# Substitutions in a nanobody against a putative WD-40 repeat protein

The target was a putative WD-40 repeat protein from Streptomyces.

Target sequence: MGRQERPLDPGAGPEQRFAFALRKLRSEAGGPTYRAMAQRTPYTVSTLSRAAAGEQLPSLEVTLAYVAACGGDREEWERHWRQTSEEIALRAVEDDDAEPPYQGLARFEPGDHERFFGRDRE

Starting nanobody, numbered sequentially rather than by an antibody scheme: QVQLVESGGGLVQAGGSLRLSCAASGRTSRIFAMGWFRQAPGKEREFVAAINWFDGITYYADSVKGRFTISRDNAKNTVYLQMNSLKPEDTAVYYCAAANLYLLSDPTESSFDYWGQGTQVTVSS

Folding the sequences together gives this model.
């Protein structure tokens, strides 16, 4: 089996969910070590293990190298990566729609409402 | 290559309960969501319930909300449909389905890539 990895929580967001899926692919491939996988990619052991650590979404290139080392399908995993990348990007847009904690008259509200300073509403 | 096998169908009186199971085998790392559809005689196949495989987020048709519960056992690659308070209109062949992409919105038939052969559920009045 490969090296012991920190447990993931796939319910903690798209980054950990994607990493969990990568680890399932590796397990189904017979659990190759990251050292064995690295010999079949242009990436280091550290880069491959970090791709499945759940801390951030790896790049598409690193993802596809990981997937190829585990016998996975390139087109399927490119779709998985794009879906996850879009989910993360959408999360960032939703966070930008939250009213900022500062305030001023100069603030531009993009079609919704201002809040803060003695207001509590939704 | 993913195979899906349903079980747990049968005959039950109205008001009763059944639990369906669907076991996945083959390249199960391709499974990102699983769900259930049903088809009554002379009707189009309709969505019942679905669950995203890794985070467990669920979707239900309005007609079954509050009565049916979908769940999964990742270790056994199995999804379950607990059907309570069954009605004669729940009579149908129930199909297990699996998707190789996460469900981000209400699913349709085109959301799913792999299908089981179906199991009959008959609810007598």
């Amino acid at each position: 089996m490969g090296r012991q990895e920190r447990p993931l929580d796939p319910g903690a967001g798209p980054e950990q969910r994607f990493a969990f899926a990568l680890r399932k692919l590796r397990s189904e491939a017979g659990g190759p070590t990251y050292r064995a996988m690295a010999q079949r990619t242009p990436y280091t052991v550290s880069t491959l293990s970090r791709a499945a650590a759940g801390e951030q979404l790896p790049s598409l290139e690193v993802t596809l190298a990981y997937v190829a080392a585990c016998g996975g399908d390139r087109e399927e995993w490119e779709r998985h990566w794009r879906q996850t990348s879009e989910e993360i990007a959408l999360r960032a847009v939703e966070d930008d729609d939250a009213e900022p904690p500062y305030q001023g008259l100069a603030r531009f509200e993009p079609g919704d409402h201002e809040r803060f300073f003695g207001r509590d509403r939704e | 290559q993913v195979q899906l096998v349903e079980s747990g169908g049968g005959l039950v009186q109205a008001g009763g309960s059944l639990r369906l199971s669907c076991a996945a085998s083959g390249r199960t790392s391709r499974i990102f969501a699983m769900g259930w559809f049903r088809q009554a005689p002379g009707k189009e196949r309709e969505f019942v319930a679905a669950i995203n495989w890794f985070d467990g987020i669920t979707y239900y048709a309005d007609s079954v909300k509050g009565r049916f519960t979908i769940s999964r056992d990742n270790a056994k690659n199995t999804v379950y449909l607990q059907m309570n308070s069954l009605k004669p209109e729940d009579t149908a062949v129930y199909y297990c389905a699996a998707a190789n992409l996460y469900l981000l919105s209400d699913p349709t038939e085109s959301s799913f890539d792999y299908w089981g052969q179906g199991t009959q559920v008959t609810v007598s009045s």

Every structure and outcome here reflects a computed prediction of the interface, not a laboratory measurement.

## T28N and L101P

The predicted consequence of T28N with L101P was weakened binding. In the starting binder, T28 in CDR1 made a backbone hydrogen bond to target E28, and L101 in CDR3 lay against target R79, H80 and Q83. The mutant could not be placed reliably on the target. Proline is shorter than leucine and restricts the backbone, so it may have disturbed CDR3, but neither substitution was tested alone. The starting design was kept.

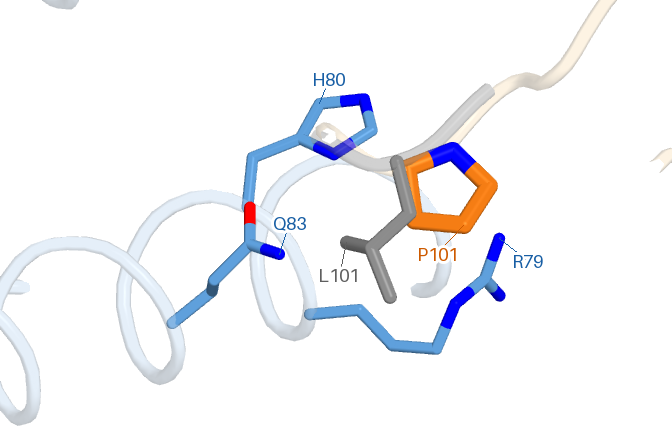
L101P laid onto the earlier pose beside target R79, H80 and Q83, with the old side chain gray, the new one orange and target residues blue. In every panel, a dashed line is a polar contact in that particular model; some don't hold up in repeat predictions, and the text doesn't count them.

## T28E and R30H

T28E with R30H left the binder's modelled hold looser than that of the starting design. Binder R30 had formed a salt bridge with target E76, which a shorter, mostly neutral histidine would struggle to keep. The new glutamate also put a negative charge near target E28. Either effect could have mattered, and the mutant's position was too uncertain to tell.

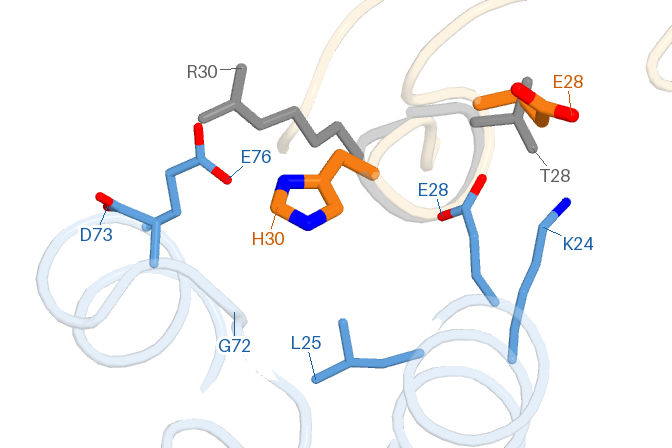
R30H and T28E laid onto the earlier pose, with target residues including E28 and E76.

## R27Y and F32I

Under R27Y and F32I, the predicted interface became weaker. Binder R27 had only grazed target E28 and G71, whereas F32 rested against target A21, W77 and H80. Loss of that aromatic ring seemed the likelier cause, although the substitutions came together and yielded no dependable binding geometry.

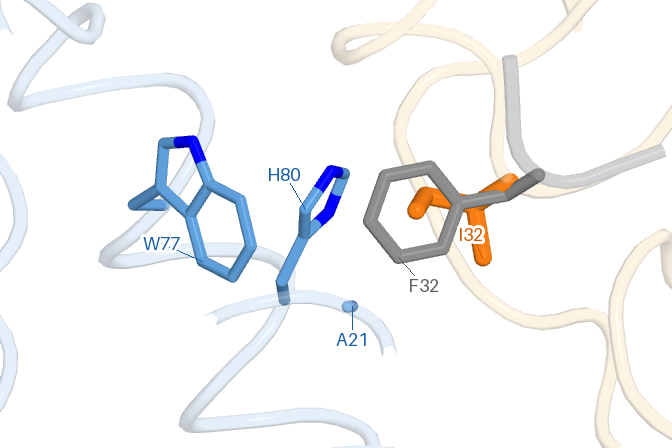
F32I beside target A21, W77 and H80.

## S29A

S29A greatly strengthened predicted binding. Serine at this CDR1 position touched target K24, L25 and E28, with both a backbone and a side-chain hydrogen bond to E28. Alanine kept the packing and the backbone bond, giving up only the bond from the hydroxyl.

A hydroxyl must shed water to enter an interface, and one hydrogen bond does not always repay that cost. A site lined by leucine and the aliphatic parts of lysine and glutamate plausibly suited a methyl group better. This mutant became the best design so far.

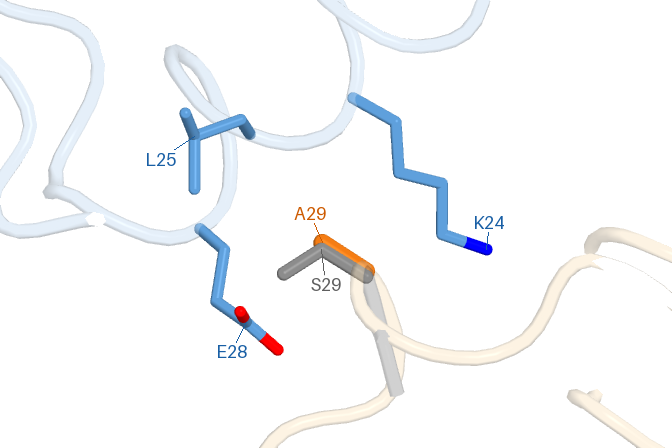
S29A beside target K24, L25 and E28.

## F32N

F32N left the computed hold far looser than that of the best design so far. The binder's phenylalanine had offered a broad nonpolar face to target A21 and the rings of W77 and H80. Small, polar asparagine probably could not cover this patch, and no convincing bound arrangement emerged.

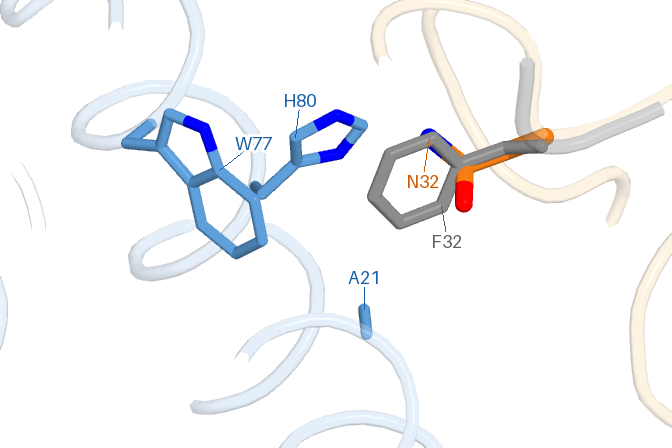
F32N beside target A21, W77 and H80.

## F54Y and L104I

With F54Y and L104I, the modelled interface became much weaker. In the best design so far, F54 in CDR2 contacted target P10, R17, F20, A21 and K24, while L104 in CDR3 leaned on target Q83. Both substitutions were chemically conservative, yet the mutant had no reliable placement. An added hydroxyl may have crowded the site at 54, or branching nearer the backbone may have disturbed the loop at 104.

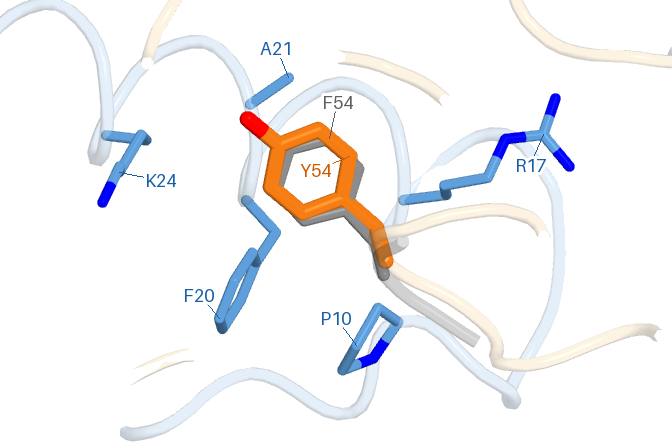
F54Y among target P10, R17, F20, A21 and K24.

## Y102Q

The consequence of Y102Q was essentially preserved binding in the prediction. Binder Y102 in CDR3 lay against target R17 and made a backbone hydrogen bond to target Q83. Glutamine retained both contacts and added packing against Q83, which suggested that the ring was dispensable. Having brought no clear gain, the substitution was not carried forward.

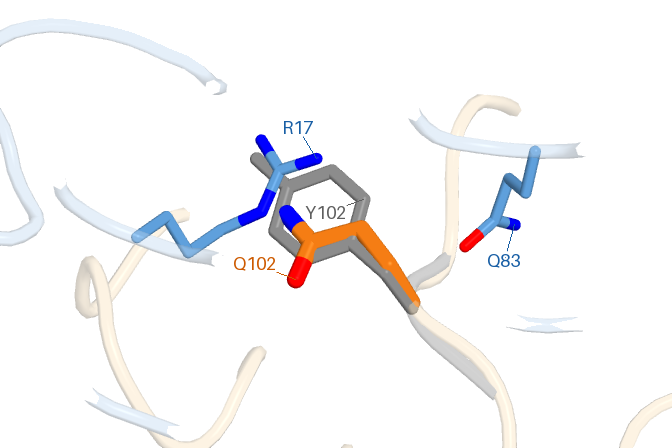
Y102Q beside target R17 and Q83.

## F54M and Y102R

F54M with Y102R left the predicted hold tighter. Binder M54 kept contact with target R17, F20 and A21 but no longer reached P10 or K24. Binder R102 preserved the packing against R17 and the backbone bond to target Q83, despite bringing two positive charges close together.

Reduced contact and nearby like charges did not readily explain a gain. Flexible methionine may have fitted the target helix more comfortably, but neither substitution could be credited separately. Both joined S29A in the best design so far.

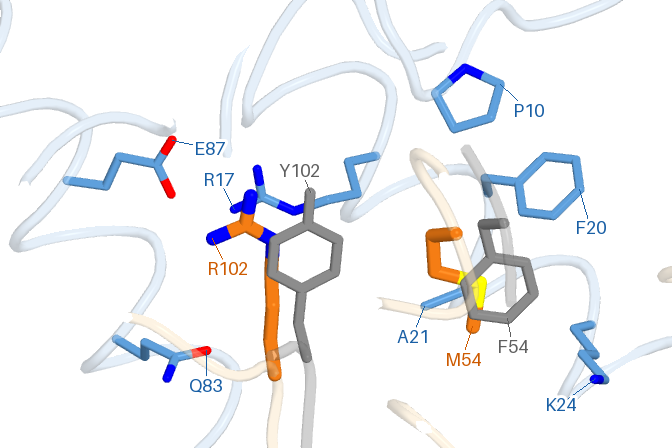
F54M and Y102R with target residues including R17, F20, A21 and Q83.

## A29S and L104Y

Under A29S and L104Y, the computed interface became far weaker. The first substitution returned a hydroxyl to the site formed by target K24, L25 and E28, and the second put a bulky ring where leucine had met target Q83. The resulting complex was too uncertain to interpret, and this pair alone could not show which change did the harm.

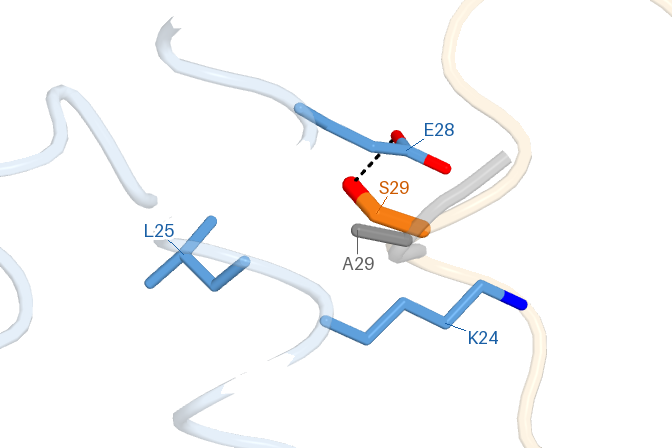
A29S beside target K24, L25 and E28.

## L104Y

On its own, L104Y greatly weakened predicted binding. Binder L104 had simply rested on target Q83, whereas tyrosine lay against Q83 and E87 and formed hydrogen bonds to target R17 and E87. These added contacts did not explain the loss. Accommodating the ring may have strained the loop or shifted the binder, a reminder that more contacts need not mean a better interface.

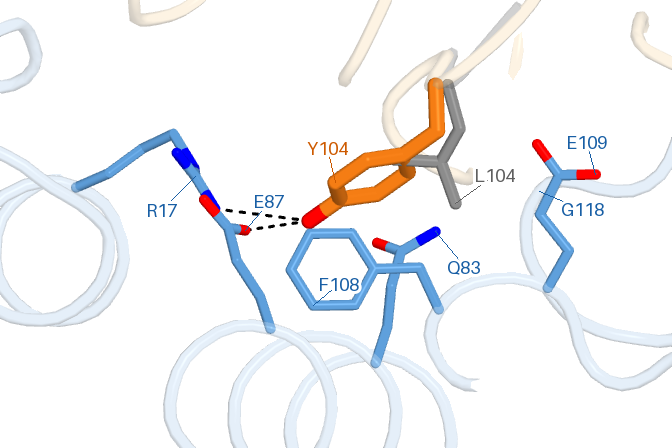
L104Y, with the old binder laid onto the new pose, near target residues including R17, Q83 and E87.

## A29S

A29S alone left the modelled hold much looser. Binder A29 had sat against target K24, L25 and E28, and with serine restored the binder had no well-defined position. This mirrored the earlier gain from alanine and supported a preference for a small nonpolar side chain. Each half of the A29S and L104Y pair had thus proved damaging by itself.

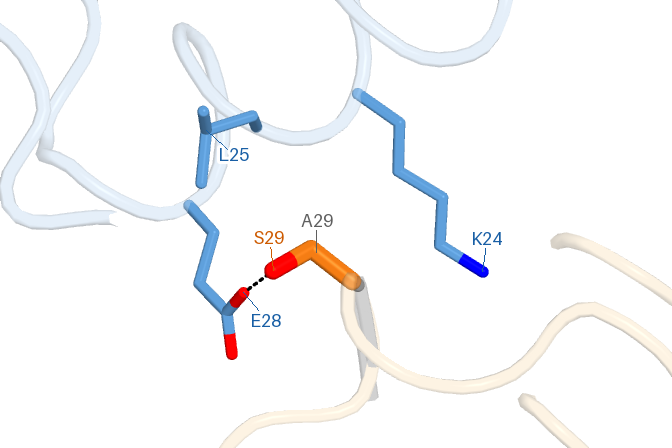
A29S with neighboring target residues K24, L25 and E28.

## M54L

Under M54L, the predicted interface became stronger. Leucine touched the same target residues as methionine, R17, F20 and A21, while elsewhere binder A29 lost its contact with target L25. The contacts therefore offered no direct explanation. Leucine has fewer rotatable bonds and may have filled the same site at a smaller cost in flexibility. It was carried forward with A29 and R102.

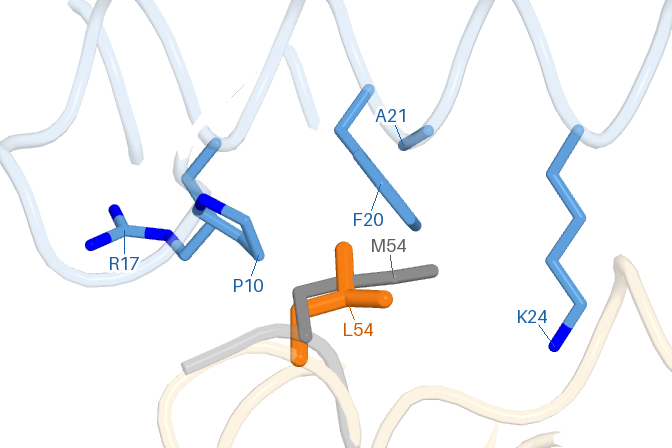
M54L among target P10, R17, F20, A21 and K24.

## D106E and Y114F

The computed consequence of D106E with Y114F, both in CDR3, was strengthened binding. Binder position 106 had no persistent contact with the target as either aspartate or glutamate. Y114 had only brushed target E76, and F114 made no lasting contact. The benefit may have been indirect, perhaps through the shape of the loop, and could not be assigned to either substitution. Both entered the best design so far.

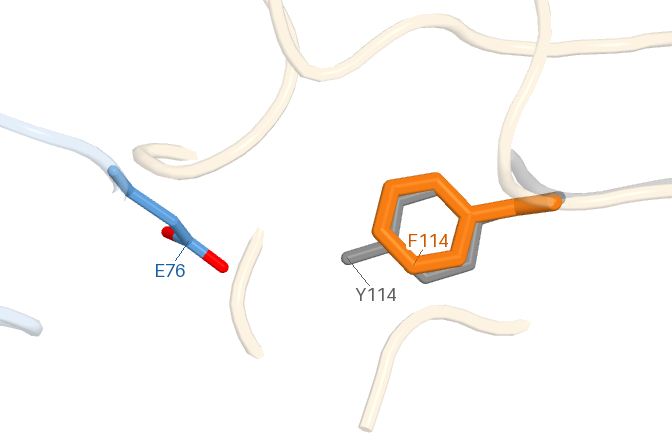
Y114F shown with target E76.

## G26I and L104A

G26I with L104A left the predicted hold far looser, with no trustworthy placement of the binder. G26 in CDR1 had scarcely reached target E28, but glycine permits backbone shapes that isoleucine resists. Alanine at 104 removed most of the side chain that had met target Q83. A distorted loop, lost packing or both could have been responsible.

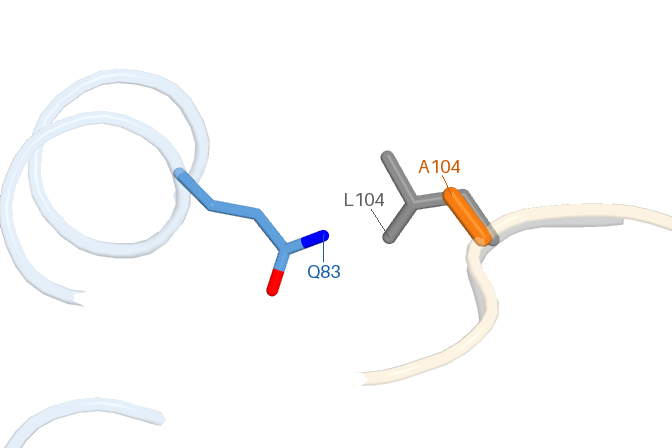
L104A laid onto the earlier pose beside target Q83.

## L101Y and R102Y

With L101Y and R102Y, the modelled interface became much weaker and its geometry uncertain. Binder L101 had fitted against target R79, H80 and Q83, while R102 met target R17 and Q83. Because earlier designs had accommodated tyrosine at 102, suspicion fell more on the larger ring at 101, although that substitution was not isolated.

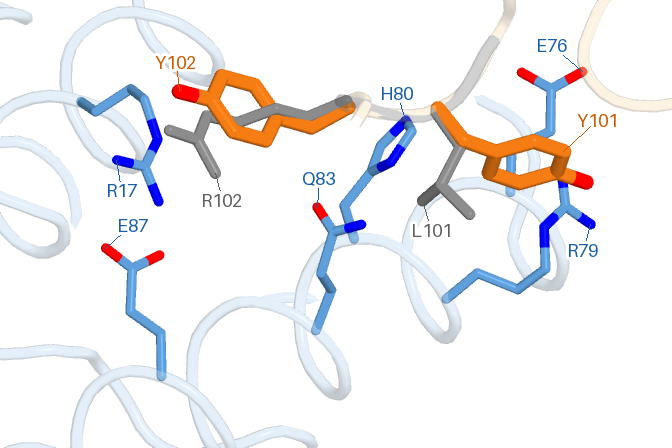
L101Y and R102Y laid onto the earlier pose, with target residues including R17, R79, H80 and Q83.

## D55T

D55T sharply weakened predicted binding. Binder D55 in CDR2 had lain against target R17 and formed a salt bridge with it. Neutral threonine could not supply that pairing, and the mutant found no reliable position. The aspartate may also have eased repulsion between target R17 and binder R102, making its charge doubly useful.

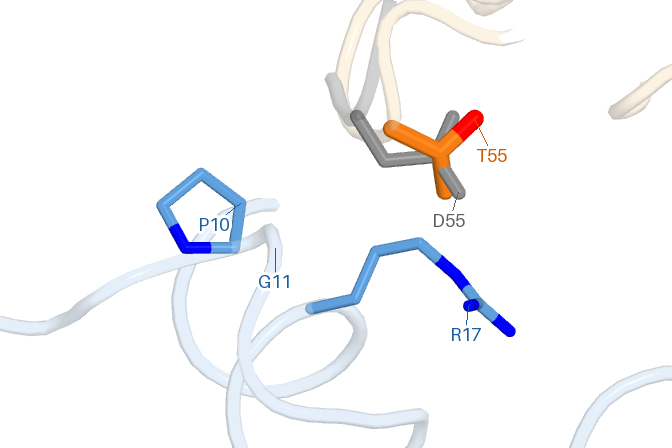
D55T laid onto the earlier pose near target P10, G11 and R17.

## F32N and D55W

F32N with D55W left the computed hold far looser than that of the best design so far. The pair removed both the binder's ring against target A21, W77 and H80 and its salt bridge to target R17, and no credible complex emerged. F32N had already been harmful alone, so this mutant said little about tryptophan itself. Neither substitution was kept.

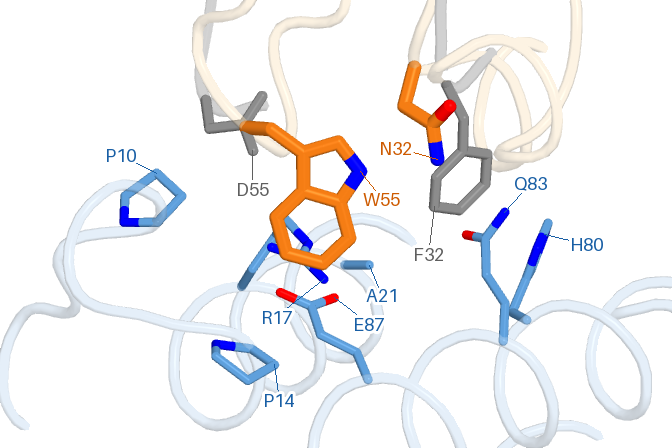
D55W and F32N laid onto the earlier pose, with target residues including R17, A21 and H80.

## The final design

The overall best design carried S29A, F54L, Y102R, D106E and Y114F. Its interface was modelled with confidence, and its predicted binding was far stronger than that of the starting nanobody.

Final sequence: QVQLVESGGGLVQAGGSLRLSCAASGRTARIFAMGWFRQAPGKEREFVAAINWLDGITYYADSVKGRFTISRDNAKNTVYLQMNSLKPEDTAVYYCAAANLRLLSEPTESSFDFWGQGTQVTVSS

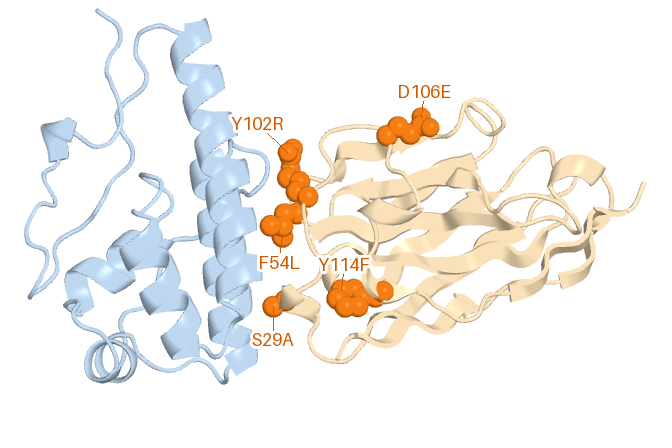
The whole final complex, with the target pale blue, the binder pale orange and side chains that differ from the start as orange spheres.

## What this target wanted from a binder

The predictions favored nonpolar side chains of suitable size against the target's helices. In CDR1, that meant alanine at 29 against target K24, L25 and E28, and phenylalanine at 32 against target A21, W77 and H80. In CDR2, leucine at 54 did best against target R17, F20 and A21. In CDR3, leucine was retained at 101, against target R79, H80 and Q83, and at 104, against Q83.

Polar contacts accompanied this packing. The favored design paired binder D55 with target R17 and binder R30 with target E76, although only D55 was tested alone. Binder T28 formed hydrogen bonds to target E28, and N100, which was never varied, bonded to target E76, R79 and H80. Binder position 102 was more tolerant, keeping its backbone bond to Q83 as tyrosine, glutamine or arginine. E106 and F114 were favored as a pair without steady contact with the target.

The predictions argued most directly against serine at 29, asparagine at 32, threonine in place of the acid at 55 and tyrosine at 104. Replacements of binder G26, R27, T28, R30 and L101, along with F32I, F54Y, L104I and L104A, fared poorly only in pairs, so their individual costs remained uncertain.